Minibinder edits against a Staphylococcus transposase family protein

The binder covered a surface made largely of beta strands on its target, a transposase family protein from Staphylococcus. Aromatic and aliphatic side chains lay there among polar and charged ones. All structures and outcomes described here came from computation, and no affinity was measured.

Target sequence: MSNCIAETLEIKDENIILENRVERFSNGYITAKCYFGTLTYTPNHCENCGFPNENHRIVKNGKRQILIKVPKVSEVPTYISLKKQRFLCRQCHSTFVAQSEIVDKHCVISNNTKK

Starting binder sequence: GSAYERMMNRMLRVKDEMLENGNDDAEEFMDRLNEIMDEYPEVEEKDQEYAFTYVMIMFMELIQ

This is the structural model for those sequences.
């Protein structure tokens, strides 16, 4: 039951938790709908330095919102507002963000894009 | 800063990332951002997420 929205949106990532919430956005000319979710997990190691995540080495360090465009639902342009969990590694003091193939396949403009 | 200023700073970072990536839509982004923000009400932190989502959706639909 809690996965009905994920199935409708064809989201196949257990690390993405969608809220039971949808909002419509319109300016009288454009109408779209947006779902909301969070991408998070417990990393097994730091992706920057390779040290394993033991004894709270990797901690949560805020979240970063991105917007993903997905296929229309009921013929309405549809988006997901996704909060990606950021992490801080106490060993190397670098940060990284939660990853998902869904994000890579639906790249959109966001404030979390890095080169 | 106010919620409006914080959201504007987020959008300016989006523009900077577009320019850094060679995305030619950066100027149109700023023009549309200014138009959208003229009607954007001042909001609390919770409303800031909504406002960011609104602005980005309207922009993405306009460049389709």
């Amino acid at each position: 039951m809690s996965n009905c929205i994920a199935e409708t949106l064809e989201i196949k990532d257990e690390n993405i938790i969608l809220e039971n919430r949808v909002e419509r956005f319109s300016n009288g000319y454009i109408t779209a709908k947006c779902y909301f979710g969070t991408l998070t997990y417990t990393p097994n190691h730091c992706e920057n330095c390779g040290f394993p995540n033991e004894n709270h080495r990797i901690v949560k360090n805020g979240k970063r919102q991105i917007l993903i465009k997905v296929p229309k639902v009921s013929e309405v342009p549809t988006y997901i507002s996704l909060k990606k969990q950021r992490f801080l590694c106490r060993q190397c003091h670098s940060t990284f963000v939660a990853q998902s193939e869904i994000v890579d396949k639906h790249c959109v403009i966001s404030n979390n894009t890095k080169k | 800063g106010s919620a409006y200023e914080r959201m504007m700073n987020r959008m300016l970072r989006v523009k900077d990332e577009m320019l850094e990536n060679g995305n030619d839509d950066a100027e149109e982004f700023m023009d549309r951002l200014n138009e959208i923000m003229d009607e954007y009400p001042e909001v609390e932190e919770k409303d800031q997420e909504y406002a960011f989502t609104y602005v980005m959706i309207m922009f993405m639909e306009l460049i389709q």

The 64-residue starting binder met the target mainly through its third helix, with some contact from its first. Each design was made from the parent sequence, meaning the best so far, and compared with it. Edits were carried forward only where stated.

For I to S at position 57 with M to I at position 60, predicted binding was lower. In the parent's third helix, I57 had rested against target F25, C34, L67 and Y79, and M60 against target Y79 and I109. The design could not be placed reliably. Serine probably left a hydrophobic patch uncovered, though either edit could have contributed.

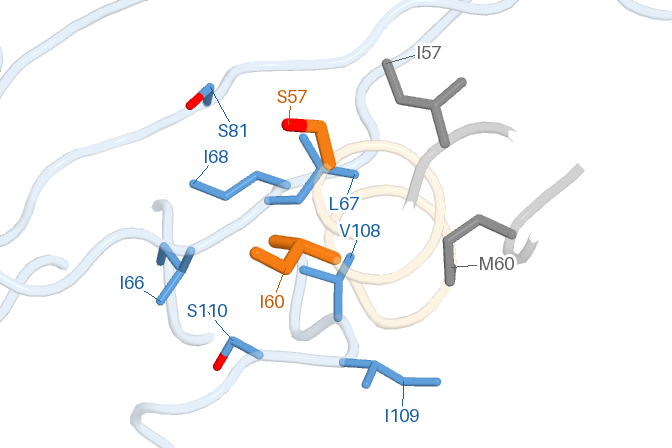
I to S at position 57 and M to I at position 60 are overlaid on the parent's pose near target L67 and I109, with old side chains gray, new ones orange and target residues blue. Only one of the repeated predictions is pictured each time, with dashes for its possible hydrogen bonds; the discussion ignores those that don't recur across predictions.

E to S at position 17 with I to R at position 57 was a predicted downgrade to binding. Binder E17, in the first helix, had formed a salt bridge with target R64. No dependable pose emerged, but serine could not supply that charge, and arginine presumably suited the nonpolar surroundings of position 57 poorly.

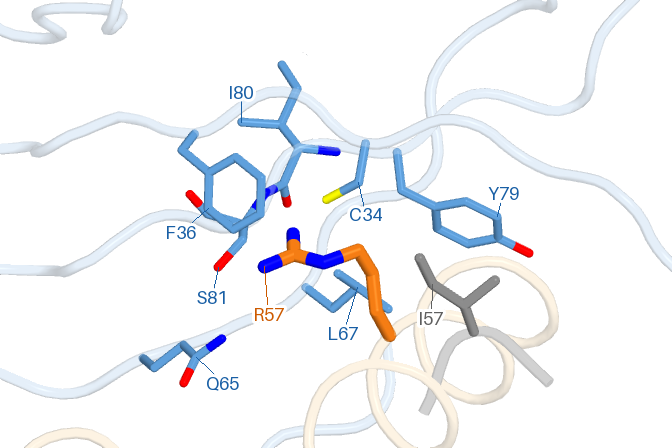
I to R at position 57 is overlaid on the parent's pose near target C34, L67 and Y79.

When the binder took on E to D at position 61, the result was a predicted loss of binding. Binder E61, late in the third helix, had touched target I30 and P77, hydrogen-bonded to Y79 and formed a salt bridge with K69. The new pose was uncertain. Aspartate is one carbon shorter, so reach may have mattered in this parent.

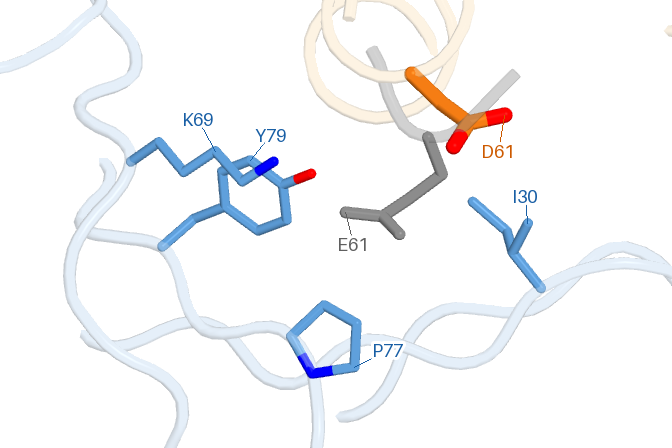
E to D at position 61 is shown with target I30, K69, P77 and Y79.

For Y to L at position 54 with M to R at position 60, modelled binding was lower. Binder Y54 had lain against target F25, and M60 against target Y79 and I109. The design found no clear placement. Removing a ring or bringing charge to a hydrophobic contact could each have been responsible.

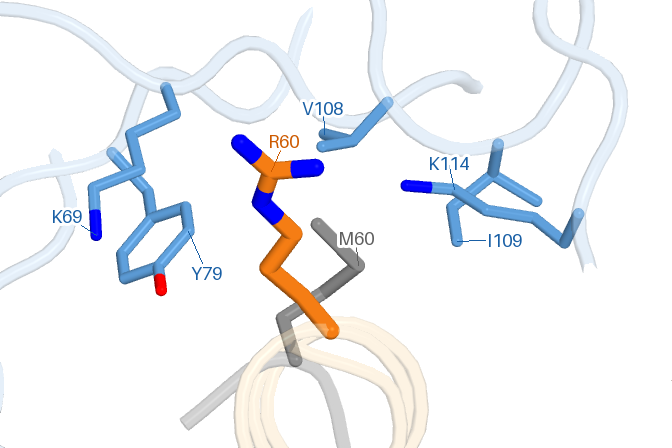
M to R at position 60 is shown with target K69, Y79 and I109.

Y to E at position 50 with M to S at position 58 amounted to a downgrade in predicted binding. Both original side chains had touched target F25, and binder M58 had also reached target S26, N27 and I30. No reliable pose remained, plausibly because the polar replacements offered less surface to cover the target's ring.

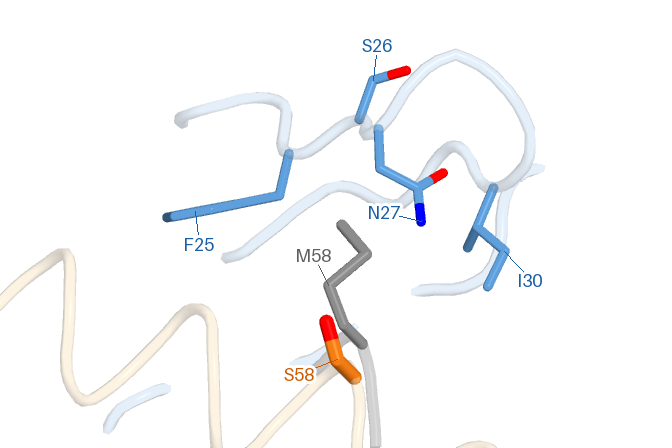
M to S at position 58 is overlaid on the parent's pose near target F25, S26, N27 and I30.

Taking on I to Y at position 57 and M to Y at position 58 brought a computed loss of binding. These neighbours had together covered the target around F25, I30, C34 and L67. Their replacements' contacts could not be established, but two bulky, rigid rings may have kept the helix from seating.

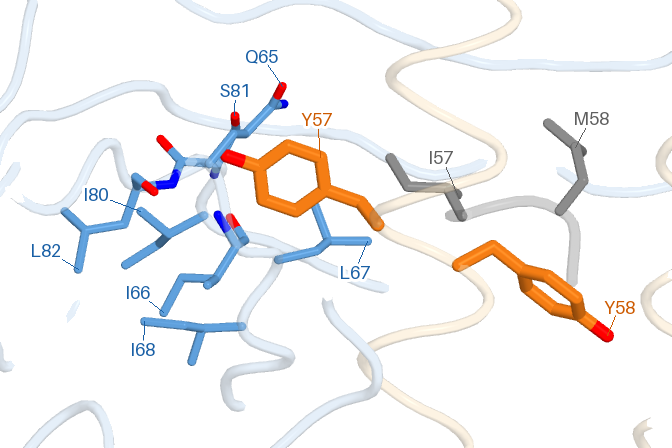
I to Y at position 57 and M to Y at position 58 are overlaid on the parent's pose near target Q65, L67 and S81.

For Y to L at position 54 with Q to W at position 64, predicted binding was lower. Binder Y54 had leaned on target F25, and Q64, the binder's last residue, on target K69. Where the new design sat was unclear. Leucine at position 54 had now appeared in two unfavorable pairs, which suggested a preference for a ring there, although it was never tried alone.

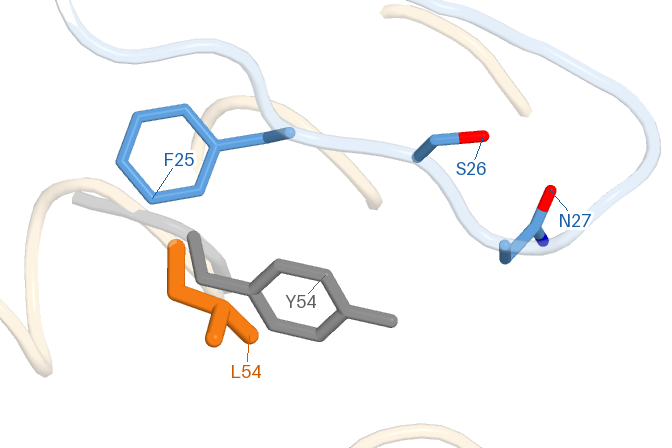
Y to L at position 54 is shown with target F25, S26 and N27.

E to D at position 49 with Y to M at position 50 was a predicted upgrade to binding. Early in the third helix, D49 kept the salt bridge to target K83 and added contact with target Q65, including a backbone hydrogen bond. Binder Y50 had touched only target F25, whereas M50 also reached E23 and F36, suggesting that a flexible, nonpolar chain fitted better there. Farther along, binder M60 picked up target V108 and binder Q64 left target K69. Both edits were carried forward.

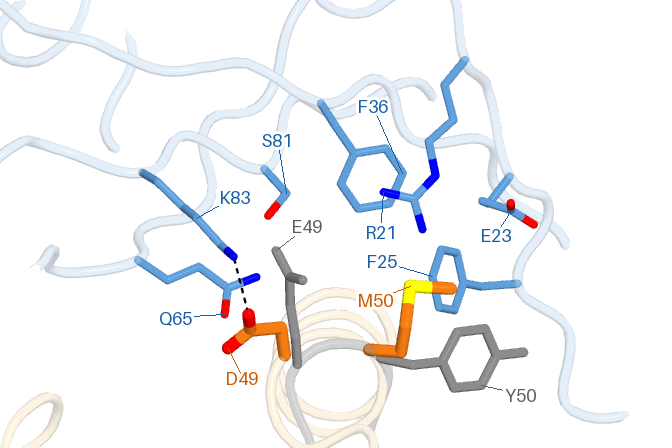
E to D at position 49 and Y to M at position 50 are shown with target E23, F25, F36, Q65 and K83.

When the binder took on M to R at position 30 and D to E at position 49, the result was a large improvement in predicted binding. In the second helix, M30 had made no lasting contact, but R30 lay against target Q65 and I66. The restored E49 formed salt bridges with both R21 and K83 of the target and touched F36 and Q65, although it also came near the like charge of target E19.

The binder shifted on the surface as well. Its first helix gave up contacts with target R64, Q65 and I109, while N34 in its second helix met target R64 and hydrogen-bonded to the backbone of Q65. Engaging the second helix may have accounted for much of the gain, but the two edits were not tested separately. Both were carried forward.

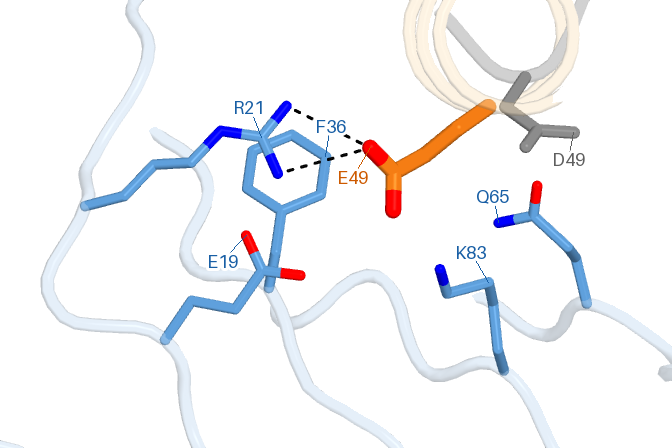
D to E at position 49 is shown with target E19, R21, F36, Q65 and K83.

For F to R at position 52 with M to F at position 56, computed binding was much lower. Both positions lay in the third helix. Binder F52 had covered target Q65 and I66, whereas R52 hydrogen-bonded to Q65 and no longer reached I66. Binder F56 kept methionine's contact with target L67 and added I109. Those additions apparently did not offset the losses, which extended to the second helix, where R30 left target I66 and N34 lost its contact with target R64 and its hydrogen bond to Q65.

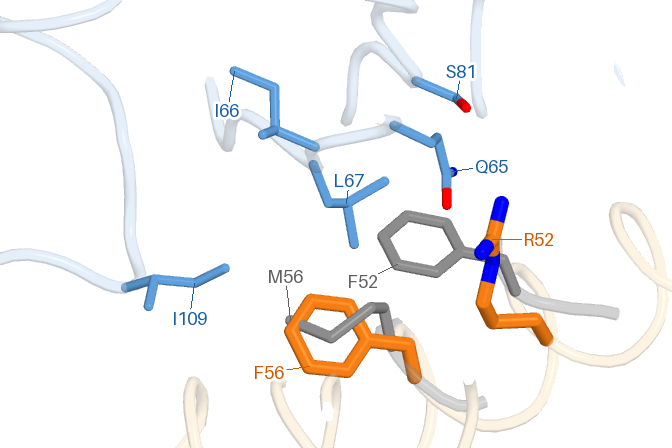
F to R at position 52 and M to F at position 56 are shown with target Q65, I66, L67 and I109.

D to S at position 38 with E to D at position 61 was roughly neutral for predicted binding. In the second helix, S38 gave up aspartate's salt bridge to target R64, but binder D31 formed one instead, perhaps compensating. Binder D61 retained only target I30, losing K69, P77 and Y79. The same shortening had been unfavorable in the starting binder, so the shifted interface may have depended less on this glutamate. The parent sequence was kept.

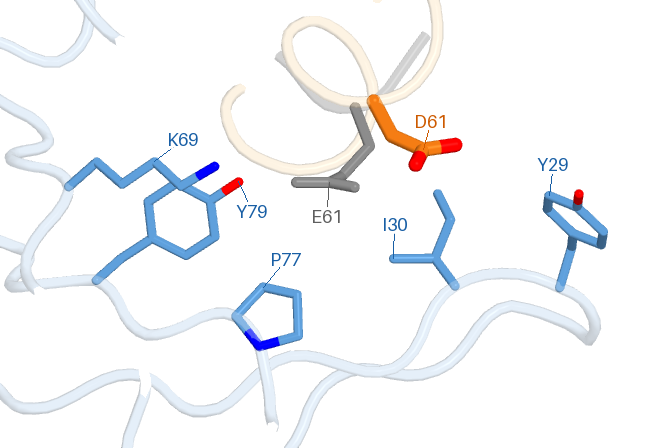
E to D at position 61 is shown with target Y29, I30, K69, P77 and Y79.

Taking on F to L at position 52 led to a large loss of modelled binding. Leucine still touched target Q65 but fell short of I66. Elsewhere, binder M37 left target Q65 and binder M58 left target N27, while binder T53 traded contact with target S81 for a hydrogen bond to Q65. Because this edit came alone, it pointed directly to position 52. Hydrophobicity was apparently not enough, and the broad ring seemed necessary to span both target residues.

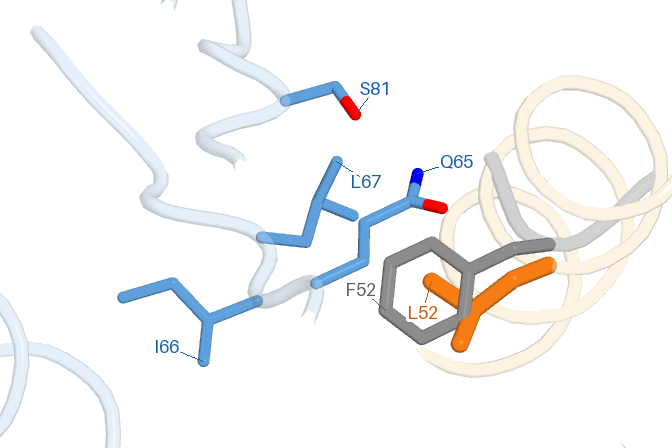
F to L at position 52 is shown with target Q65, I66, L67 and S81.

For E to F at position 49 with I to V at position 57, expected binding was lower. Binder F49 rested against target F36, Q65, S81 and K83, but could not form glutamate's salt bridges with R21 and K83. Binder V57, one carbon smaller than isoleucine, kept target L67 and Y79 while losing F25 and C34. The missing charge pairing, the less complete filling of the hydrophobic patch, or both could have explained the decline.

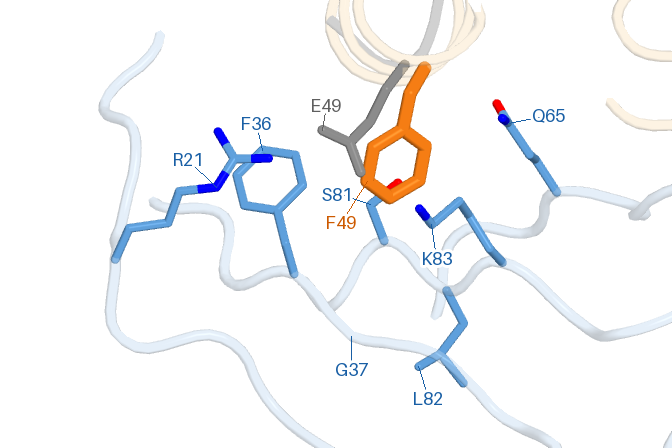
E to F at position 49 is shown with target R21, F36, Q65, S81 and K83.

R to H at position 30 with Y to D at position 54 was a severe downgrade to predicted binding. Binder R30 had lain along target Q65 and I66, and Y54 against target F25. No trustworthy arrangement of the complex was found. Histidine lacks arginine's length, and aspartate put a charge where two rings had met, so two separate parts of the interface may have weakened at once.

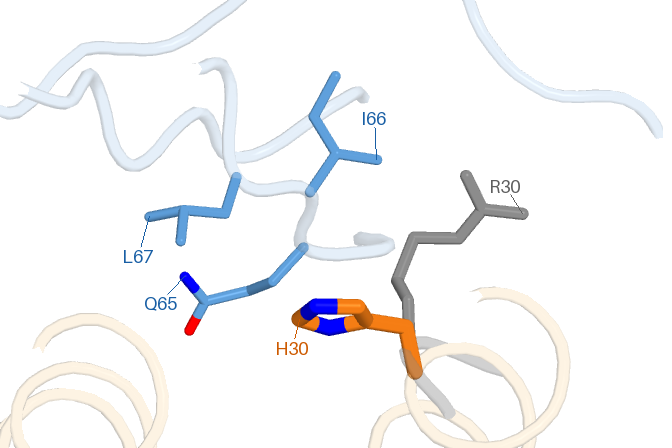
R to H at position 30 is overlaid on the parent's pose near target Q65, I66 and L67.

When the binder took on L to Q at position 12, the result was an improvement in computed binding. This position lay in the first helix, and neither side chain made lasting contact with the target. Elsewhere, binder M58 gained target F25 and S26, binder M37 and E49 moved off target Q65, and binder E45 lost a salt bridge with target K83. The contacts did not clearly explain the gain, which was presumably indirect. The edit was carried forward.

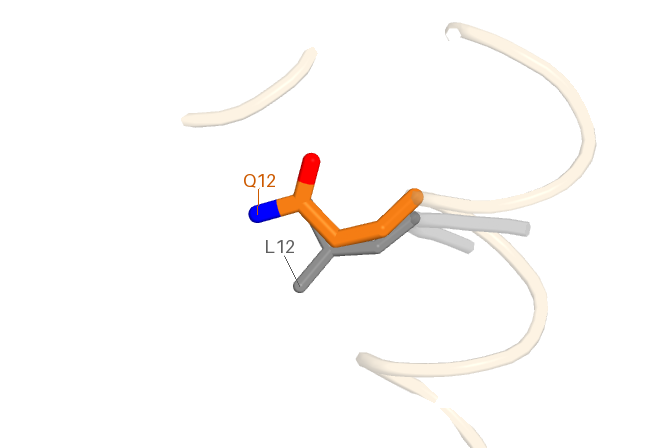
L to Q at position 12 is shown, with no target residue near enough to be drawn.

For E to Y at position 27 with M to Y at position 50, predicted binding was far lower. Position 27, in the second helix, had no consistent target contact before or after. Binder Y50 kept target E23 and F25 but missed F36. The binder also moved, regaining the starting hydrogen bond from R10 to target Q65 while R30 left target I66 and N34 left target R64 and the backbone of Q65. This fitted the idea that methionine's reach to F36 helped set the pose, though an effect of position 27 could not be excluded.

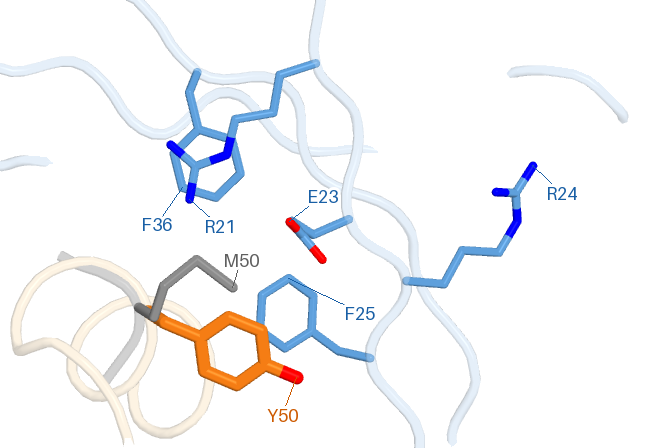
M to Y at position 50 is shown with target E23, F25 and F36.

F to Y at position 52 with L to I at position 62 was close to neutral for modelled binding. Binder Y52 covered both Q65 and I66 of the target, as phenylalanine had, and added a hydrogen bond to the backbone of Q65. At the end of the third helix, I62 only grazed target I30, where leucine had sat against it. Binder A26 and E27 also gained contact with target I109. Keeping the ring at position 52 seemed to preserve what mattered, but the pair brought no clear net benefit and was not carried forward.

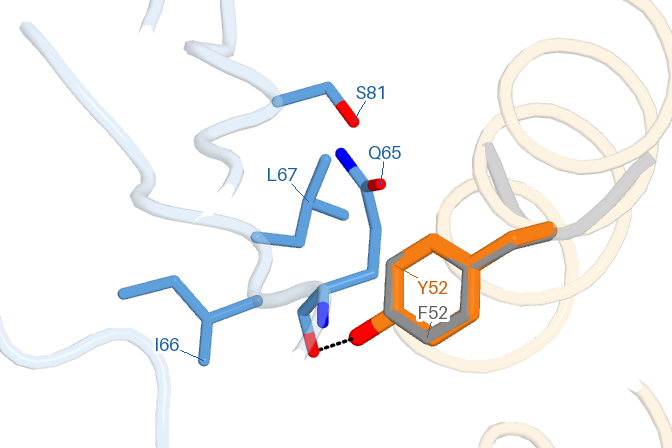
F to Y at position 52 is shown with target Q65, I66, L67 and S81.

Taking on Y to F at position 54 produced essentially no change in predicted binding. Phenylalanine lay against target F25 just as tyrosine had, although binder M58 lost touch with target S26. The hydroxyl group therefore appeared dispensable, with the ring supplying the useful contact. The parent sequence was kept.

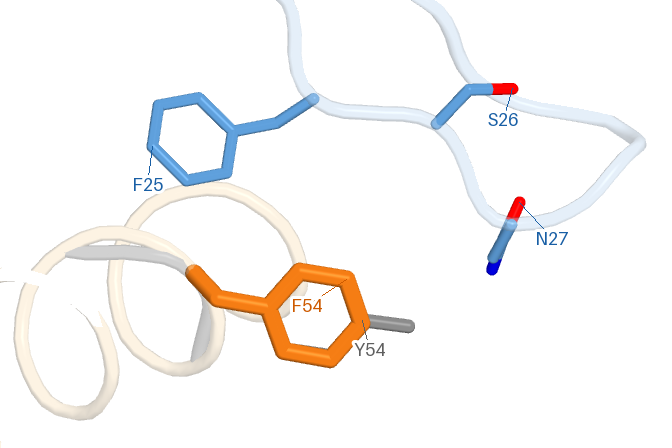
Y to F at position 54 is shown with target F25, S26 and N27.

The best design overall was the one that added L to Q at position 12, and its predicted binding was far higher than that of the starting binder. It also carried M to R at position 30 and Y to M at position 50, while position 49 had returned to its original glutamate. Its interface, modelled with confidence, was formed by the second and third helices.

Final binder sequence: GSAYERMMNRMQRVKDEMLENGNDDAEEFRDRLNEIMDEYPEVEEKDQEMAFTYVMIMFMELIQ

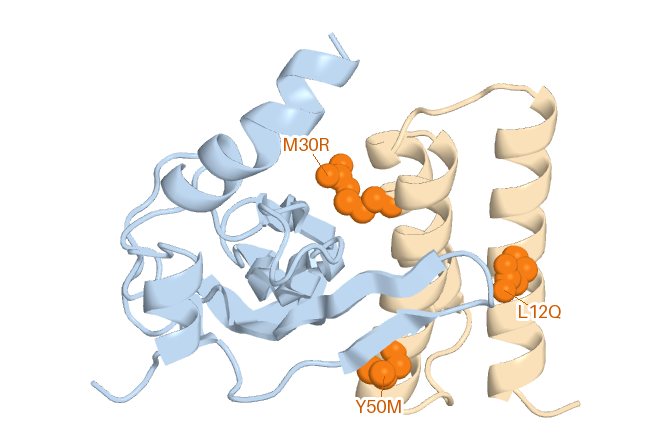
The whole final complex is shown with the target pale blue, the binder pale orange and the side chains that differ from the start as orange spheres.

Taken together, the predictions favored a binder whose third helix laid well-fitted nonpolar side chains across target F25, C34, F36, L67 and Y79. That meant isoleucine at position 57, methionine at positions 50, 58 and 60, and either tyrosine or phenylalanine at position 54. The clearest single preference was for an aromatic ring at position 52, spanning target Q65 and I66. Around this core they favored glutamate at position 49, paired with target R21 and K83, and a second helix held close to the target, with the long R30 against target I66 and N34 hydrogen-bonded to the backbone of target Q65. Glutamate at position 61 was preferred in the starting pose but seemed less important afterwards, and glutamine at position 12 helped without direct contact.

The predictions argued against removing the ring at position 52. They also disfavored designs with charged or small polar residues on the hydrophobic face, smaller or bulkier residues at position 57, tyrosine at position 50, or no acid at position 49. These latter cautions came from paired edits, so each applied less certainly to any one position.